A protein surface that mixes greasy side chains with polar and charged ones poses a double problem. A binder must cover nonpolar area closely enough to pay for association, yet any polar group it strips of water needs a new partner. The surface here is formed by helices and loops of a NADAR domain-containing protein, and the binder is a 74-residue, three-helix minibinder rich in acidic residues.

Target sequence: MTEVKIRKASHPNEAKTLGRQITGFDEQAWTKHRHDIVVAGNLAKFGQNAELKTFLLNTGDRVLVEASPLDRIWGIGLAEDDERAADPNRWLGLNMLGFALMEVRERLR

Starting binder: MTKEEFMEFLEENAEFFAEEFRDFFDDGDWDAIEAALRALFDLFGYDEELSDEDIAELMKIMLDALEEDDDDDD

This is the structural model for those sequences.
């Protein structure tokens, strides 16, 4: 059984909001460190796989968008074929993965 | 923050961190999770390092949190 059932029934945005309030760690510091932590993980993933590295570097300087209808923190909360995905003002999610991958792209150059 | 305090901090916030790393867990990118956990620990400026056992424990804590949210432990 996947996590999807609970997240759909429990309003995933509310669950993720609760998860953001971590004990003993202020939100501003976490937001900065979260980005760095995601970059570190993706550096390991993309740096160790030549196909993924080449794919990432070939995106040039484009703004990277994670089109994920199920993930509103890492992705934009929209499927790739949703016309709203082309307009950042209409995204339902933060696109943290997209922005982290842009930094990984710079680090791998 | 000591390593013991970091482990306790992670456990207290396991659901939060499990959600932050969900894509890595879903894809089975254990190397990425390890790198992320080590980076998080390094941010606190400790003079010791997480062991492989510590990393495995933290992964288990986060996986257990994901399973608790799924309500499939009947």
């Amino acid at each position: 059984m996947t996590e999807v059932k609970i997240r759909k029934a429990s309003h995933p945005n509310e669950a993720k909001t609760l998860g953001r309030q971590i004990t003993g760690f202020d939100e501003q510091a976490w937001t900065k460190h979260r980005h760095d932590i995601v970059v570190a993980g993706n550096l390991a993933k993309f740096g160790q796989n030549a196909e993924l590295k080449t794919f990432l570097l070939n995106t040039g300087d484009r703004v990277l968008v994670e089109a994920s209808p199920l993930d509103r923190i890492w992705g934009i909360g929209l499927a790739e074929d949703d016309e709203r995905a082309a307009d950042p003002n209409r995204w339902l999610g933060l696109n943290m993965l997209g922005f982290a991958l842009m930094e990984v792209r710079e680090r791998l150059r | 923050m000591t390593k013991e305090e970091f482990m306790e901090f992670l456990e207290e916030n396991a659901e939060f961190f499990a959600e932050e790393f969900r894509d890595f867990f879903d894809d089975g990118d254990w190397d990425a999770i390890e790198a992320a956990l080590r980076a998080l620990f390094d941010l606190f400026g400790y003079d010791e390092e997480l062991s492989d056992e510590d990393i495995a424990e933290l992964m288990k804590i986060m996986l257990d949190a994901l399973e608790e949210d799924d309500d499939d432990d009947d």

All structures and binding outcomes that follow come from a model, and none has been measured. Each trial applies several replacements to the binder and compares the result with the baseline, the best design so far. The first baseline is the starting binder, which has no reliably predicted position on the target.

## Trial 1: A helical proline

The replacements R22I, A32P, E67Q and D70E together reduce predicted binding. Neither design settles into a dependable position, so contacts cannot explain the difference. Proline lacks a backbone amide hydrogen and may disturb the binder's second helix, though its effect is not isolated. The starting binder remains the baseline.

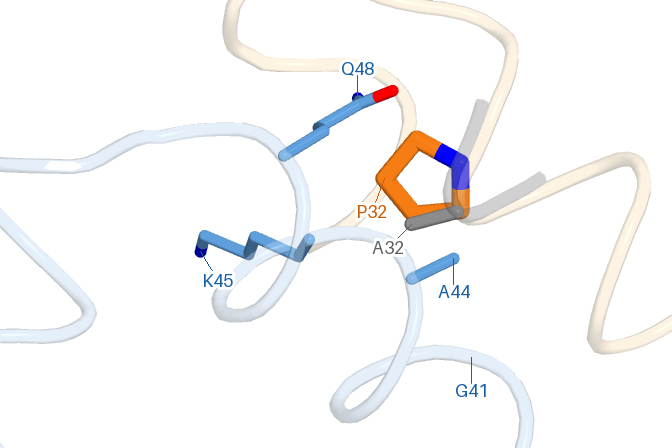
A32P near target G41, A44, K45 and Q48, with the old side chain in gray, the new one in orange and target residues in blue, as in all close-ups. Here and below, any dashes link polar atoms that lie close in one sampled model; some don't hold up in repeat predictions, and the text doesn't count them.

## Trial 2: Positions 40 and 69

L40F and D69L are predicted to be harmful as a pair. One puts an aromatic ring on the second helix and the other removes a charge from the third, but the binder's placement is too uncertain to assign either a partner. Neither is kept.

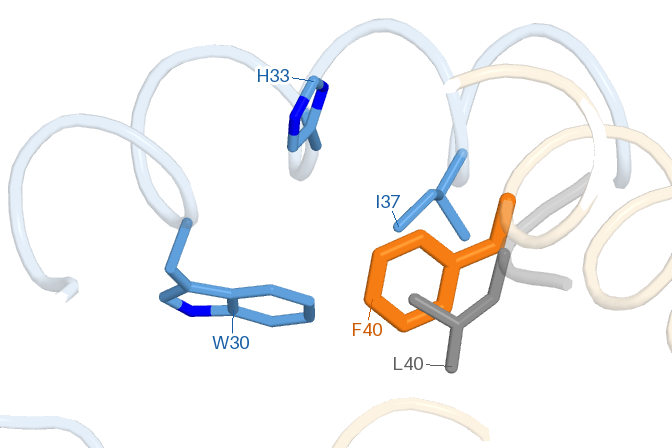
L40F near target W30, H33 and I37.

## Trial 3: Tyrosine and lysine

With E19Y in the first helix and A36K in the second, predicted binding is reduced. The binder becomes less negative and gains a ring, yet still has no trustworthy interface from which to read a cause. The baseline stands.

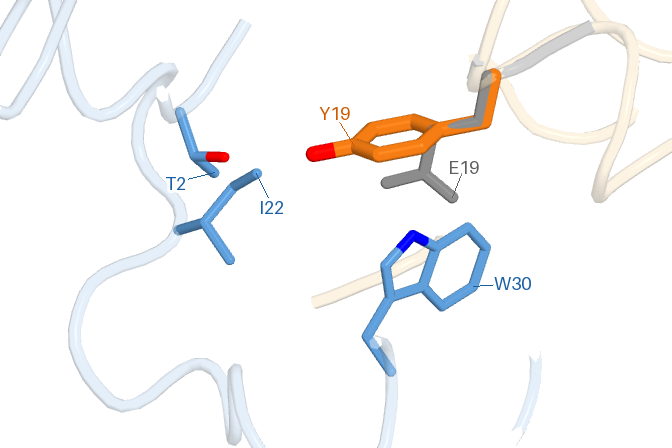
E19Y near target T2, I22 and W30, with the old binder overlaid on the new pose.

## Trial 4: Exchanging acids

The set E20D, R22V, D23E and D29P is expected to reduce affinity. The acid exchanges alter reach without altering charge, valine removes a positive charge, and proline stiffens the loop after the first helix. Docking remains unresolved, and the set is discarded.

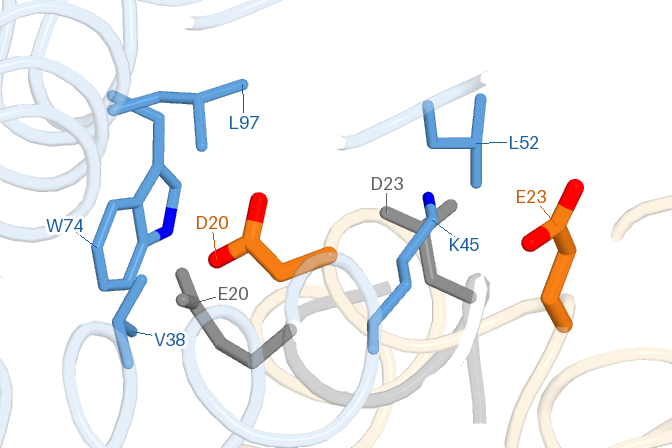
E20D and D23E near target V38, K45, L52, W74 and L97, with the old binder overlaid on the new pose.

## Trial 5: Moving charges

N13D, D29L and F44E lower predicted binding. Acids enter the first two helices while one leaves the loop between them. Trading phenylalanine for glutamate could cost the binder internal packing, but no reliable contacts support an explanation. The baseline is retained.

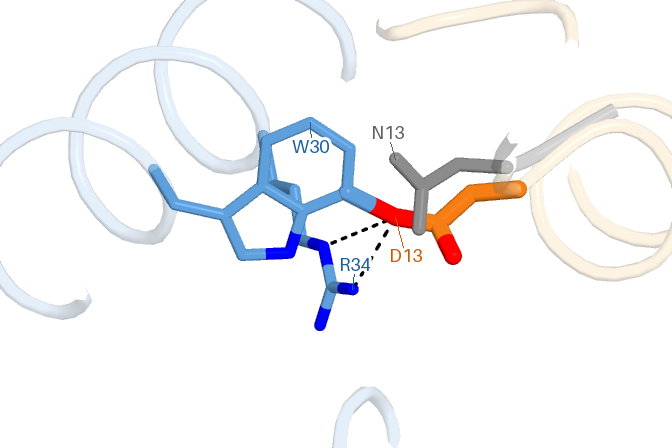
N13D near target W30 and R34, with the old binder overlaid on the new pose.

## Trial 6: A charge reversal

Combining E19I, E20R, D29T and A35T is predicted to be harmful. The binder loses considerable negative charge and gains β-branched residues, which generally suit helices less well. With its position still undefined, the cause is open. Nothing carries forward.

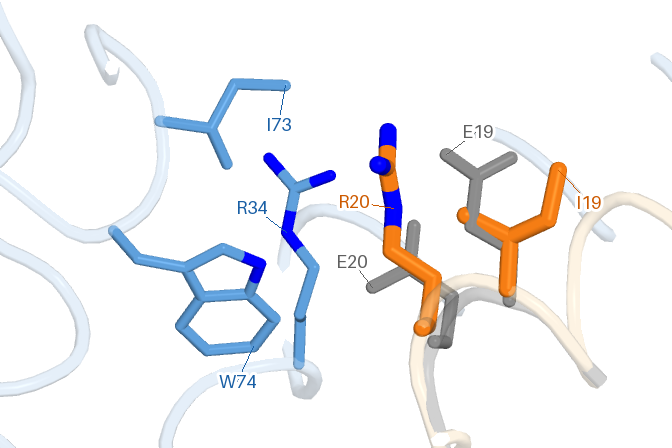
E20R and E19I near target R34, I73 and W74, with the old binder overlaid on the new pose.

## Trial 7: Aliphatic side chains

Predicted binding falls with E19L, D23V, D70I and D71L. Each turns an acid in the first or third helix into a hydrocarbon side chain, yet no definite binding arrangement emerges. Added hydrophobicity is evidently not sufficient in itself, and the baseline stays.

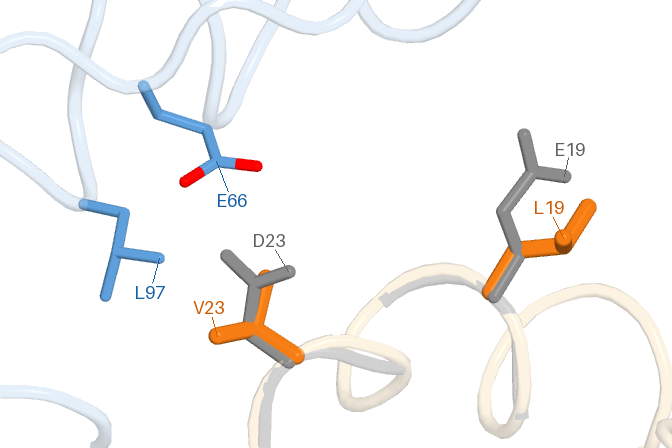
E19L and D23V near target E66 and L97, with the old binder overlaid on the new pose.

## Trial 8: Tyrosines on two helices

F9Y, A35Y and D69Q are expected to reduce affinity. The first adds only a hydroxyl, the second adds a whole ring, and the third neutralizes an acid. The model cannot place this variant with assurance either, and it is set aside.

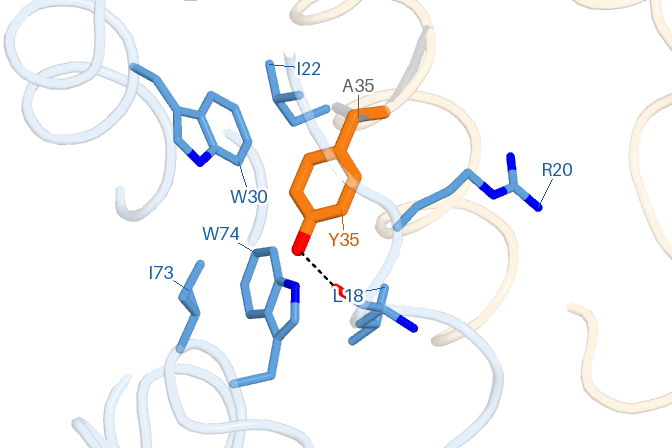
A35Y near target L18, R20, I22, W30, I73 and W74, with the old binder overlaid on the new pose.

## Trial 9: A larger ring at 16

The combination F16W, E20Q, D69V and D71H is predicted to be harmful. It enlarges a ring on the first helix and removes three acids, without producing credible contacts. The starting binder is still the baseline, although comparisons between such poorly placed designs say little about individual positions.

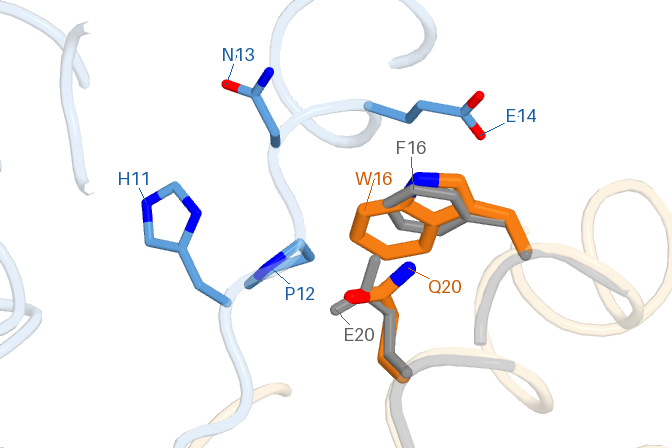
F16W and E20Q near target H11, P12, N13 and E14, with the old binder overlaid on the new pose.

## Trial 10: Positions 24 and 40

With F24W and L40F, the modelled interface improves. The binder now takes a defined position. Its W24 lies against target S10 and G41 and forms a hydrogen bond with S10, while its F40 rests on target W30 and I37.

Glycine has no side chain, so target G41 leaves room for a broad ring, and tryptophan offers an NH donor that phenylalanine lacks. L40F also appeared in the unsuccessful trial 2, which suggests that W24 or the pairing matters, although L40F had a different companion there. Both replacements enter the baseline.

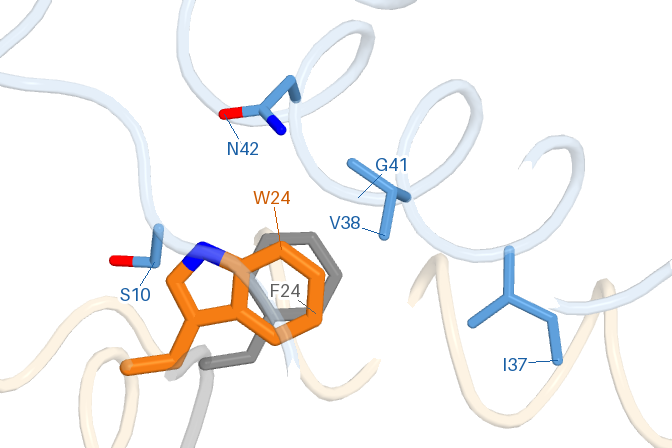
F24W near target S10, I37, V38, G41 and N42.

## Trial 11: Histidine and lysine

R22H with F40K is expected to reduce affinity sharply. The defined binding position disappears. Binder R22 had only grazed target N13, whereas binder F40 covered target W30 and I37. A charged amine on that nonpolar patch would be costly to remove from water, making F40K the likelier cause, though it is not tested alone. Both are rejected.

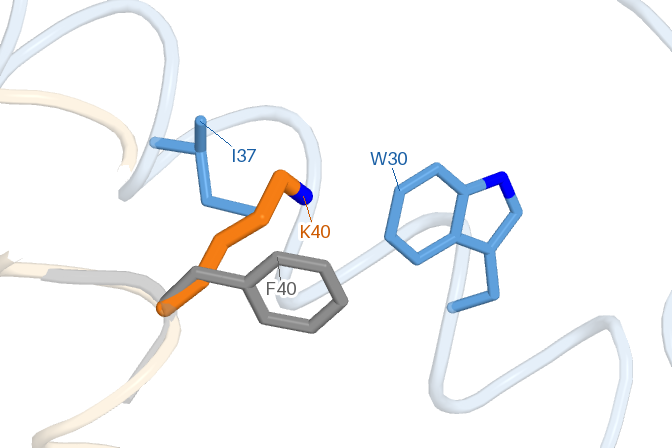
F40K near target W30 and I37, with the variant overlaid on the earlier design's pose.

## Trial 12: Methionines and a threonine

F16M, D23M, A35T and A39M leave predicted binding essentially unchanged. Binder position 16 loses its contact with target W30, and position 23 leaves target S10 to brush V38 and L97. On the second helix, T35 settles against target A40 and G41, and M39 against target D36 and I37.

The binder also shifts. Its W24 moves from target S10 to V38 and hydrogen-bonds to N42, while its E20 leaves target P12 for a salt bridge with R34. Gains and losses appear to cancel, and the baseline is kept.

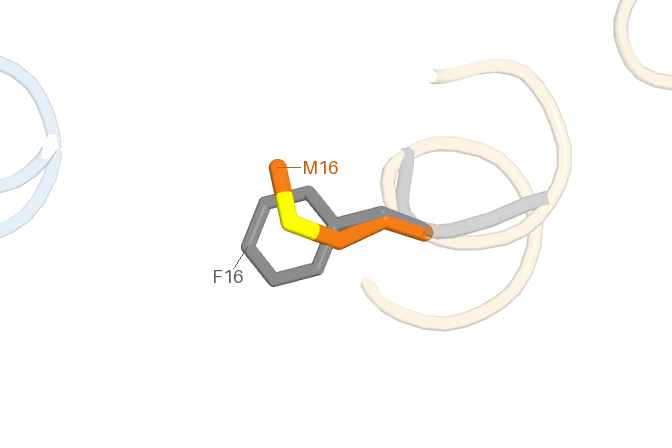
F16M, with the old binder overlaid on the new pose and no target residue close enough to draw.

## Trial 13: Replacing three acids

D23F, E57T and D69L greatly improve the modelled interface. Binder D23 had rested on target S10, but F23 fits against target V38, W74 and L97, a nonpolar cluster well suited to a phenyl ring. Positions 57 and 69, on the third helix, make no lasting target contact before or after.

As the binder shifts, its W24 again exchanges target S10 for V38 and a hydrogen bond to N42, and its E20 leaves target P12 to hydrogen-bond with W30. Trial 12 moved W24 similarly without benefit, so the fuller packing of F23 is the most plausible source of the gain. All three replacements join the baseline.

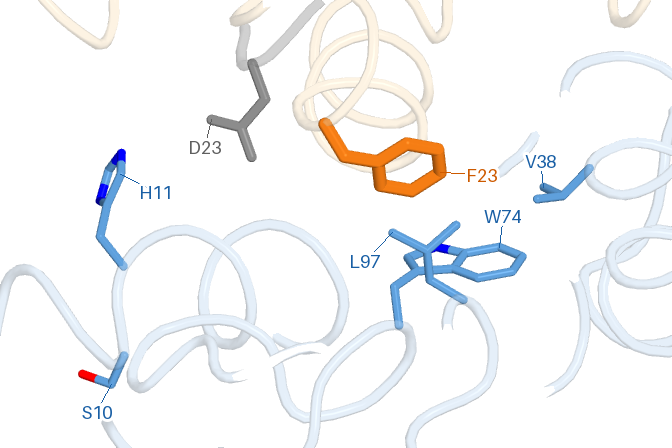
D23F near target S10, H11, V38, W74 and L97.

## Trial 14: Reshaping the second helix

L43I, F44L and K60E are predicted to be harmless but bring no gain. Binder I43 keeps the leucine's contact with target H33 and also reaches I37. Binder L44 sits against target F25, which the phenylalanine only skimmed, and position 60 stays clear of the target. Additional contact need not mean a better design, and the baseline does not change.

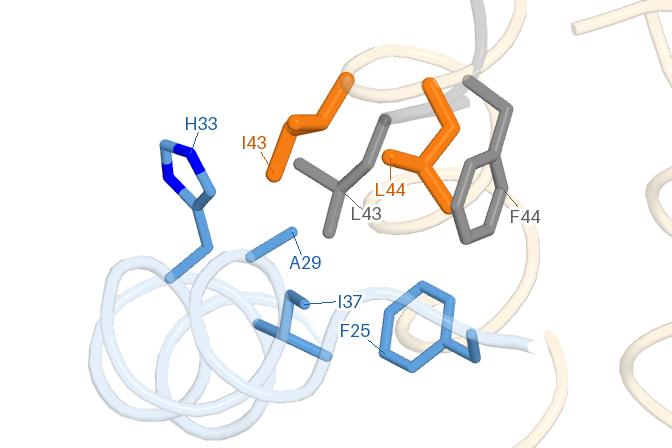
L43I and F44L near target F25, A29, H33 and I37.

## Trial 15: Positions 20 and 31

The modelled interface deteriorates with E20I and D31E. Binder E20 had hydrogen-bonded to target W30 and W74, whose indole NH groups are natural partners for a carboxylate. Isoleucine touches target E14 and W30 but cannot accept such bonds. Binder E31 leans on target Q48, where the aspartate made only glancing contact with Q48 and A44.

The binder moves, gaining a salt bridge from its E15 to target R20. However, its F21 loses target W30, and its F23 loses target V38 and W74. This suggests that E20 helps hold the neighboring rings in register. The pair is dropped.

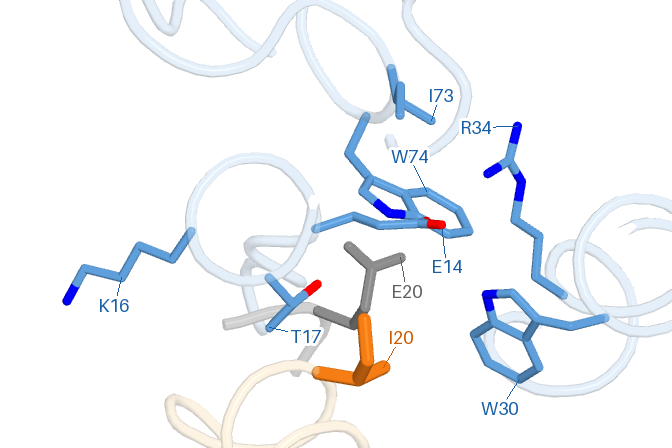
E20I near target E14, K16, T17, W30, R34, I73 and W74.

## Trial 16: Proline at 23

Predicted binding is reduced by F23P, F44L and M59I. Binder P23 still touches target W74 but no longer reaches V38 or L97. Binder L44 meets target F25, as in trial 14, and position 59 has no persistent target contact.

The binder shifts, its E20 losing the hydrogen bonds to target W30 and W74 and its N13 losing contact with target I22. Since F44L was tolerated earlier, the small, helix-disrupting proline is the main suspect. The baseline holds.

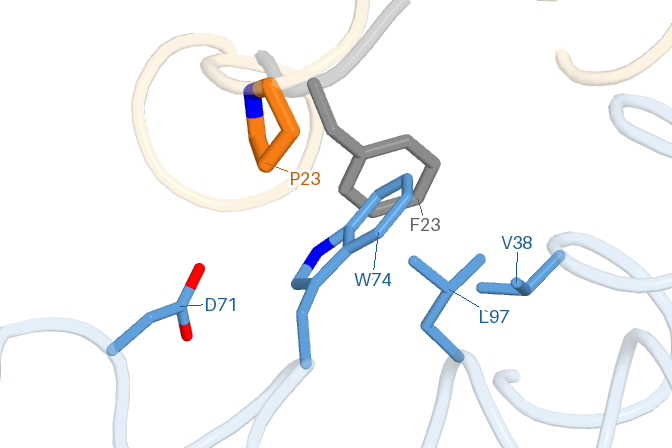
F23P near target V38, D71, W74 and L97.

## Trial 17: Smaller side chains

F16I, W24F and L69Q are predicted to be very harmful. The binder can no longer be placed reliably. Its F16 had covered target I22 and W30, its W24 had covered target V38, G41 and N42, and its L69 had no regular partner.

Phenylalanine at 24 is smaller and cannot donate the hydrogen bond to target N42. Every design with F24 has lacked a defined position, which points to W24F, though losing the ring at 16 may contribute. None is carried forward.

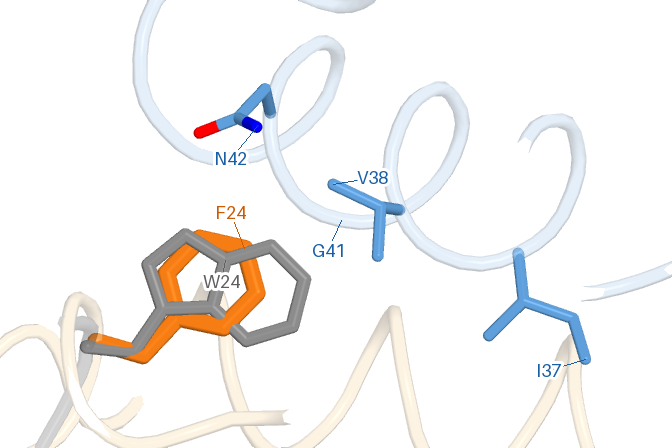
W24F near target I37, V38, G41 and N42.

## Trial 18: Methionine at 40

With E12D and F40M, predicted binding stays about level. Binder M40 covers target W30 and I37 as the phenylalanine did, and shortening position 12 removes only a faint contact with target T23. A shift brings binder R22 near the like-charged target R7. Set beside the lysine of trial 11, the result suggests that position 40 needs nonpolar bulk more than an aromatic ring. The baseline keeps E12 and F40.

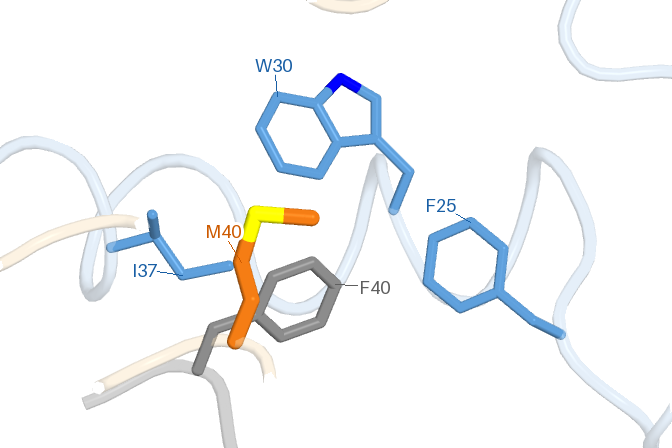
F40M near target F25, W30 and I37.

## Trial 19: Amides and aliphatics

The replacements E19N, L43I, F44L and D74Q are expected to enhance affinity. Binder E19 had no stable partner, but N19 lies against target T17 and hydrogen-bonds to it, as suits an amide facing a hydroxyl. Binder I43 again adds target I37 to H33, while L44 and the terminal Q74 make no sustained target contact. With a shift in position, binder N13 gains a hydrogen bond to target T23.

Because L43I and F44L brought no gain alongside K60E in trial 14, the new polar contacts are the likelier explanation, though no replacement is isolated. All four enter the baseline.

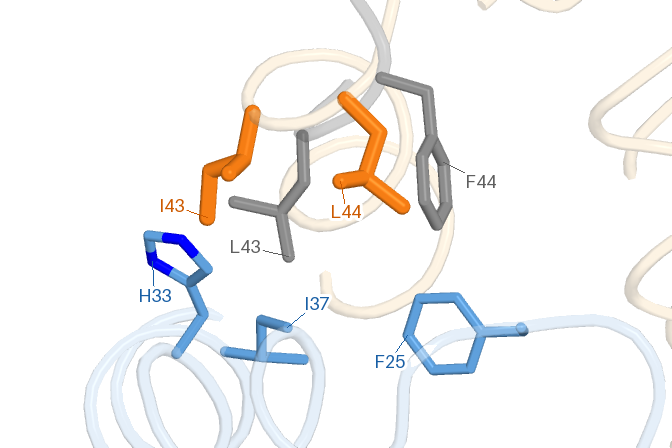
L43I and F44L near target F25, H33 and I37.

## What the target asks of a binder

The best design is that of trial 19, carrying E19N, D23F, F24W, L40F, L43I, F44L, E57T, D69L and D74Q. Its predicted binding is far better than that of the starting binder, and its interface is modelled with confidence.

Final binder: MTKEEFMEFLEENAEFFANEFRFWFDDGDWDAIEAALRAFFDILGYDEELSDEDIATLMKIMLDALEELDDDDQ

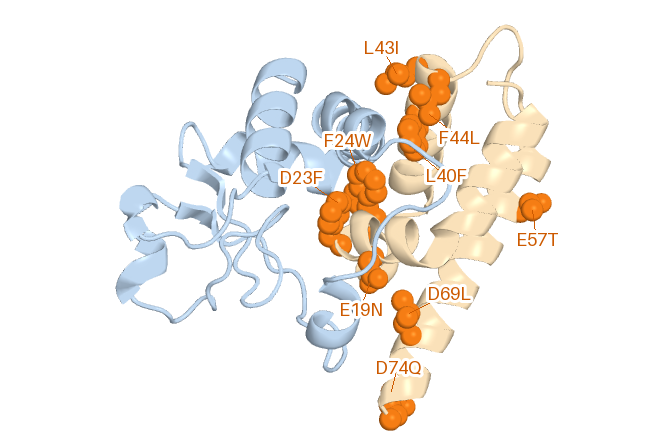
The final complex, with the target in pale blue, the binder in pale orange and side chains that differ from the start as orange spheres.

The predictions favor an interface carried mainly by the binder's first helix. They favor tryptophan at 24, covering target V38 and G41 and hydrogen-bonding to N42, and phenylalanine at 23, against target V38, W74 and L97. Glutamate at 20 supplies an acceptor for target W30 and W74. Binder F16, F17 and F21 also gather around target W30, and the second helix completes the patch with phenylalanine or methionine at 40 and leucine or isoleucine at 43, near target I37 and H33.

Around this center, the favored design has matched polar groups. Binder N19 and N13 hydrogen-bond to target T17 and T23, and binder E15, D29 and D73 form salt bridges with target R20, K45 and K16, respectively. Their separate contributions are untested.

With the caution that replacements always came in groups, the predictions argue against a charge at 40, proline at 23, a smaller ring without a donor at 24, and a hydrocarbon in place of the acceptor at 20. They favor nonpolar bulk where it meets a nonpolar patch, with hydrogen-bond partners preserved beside it.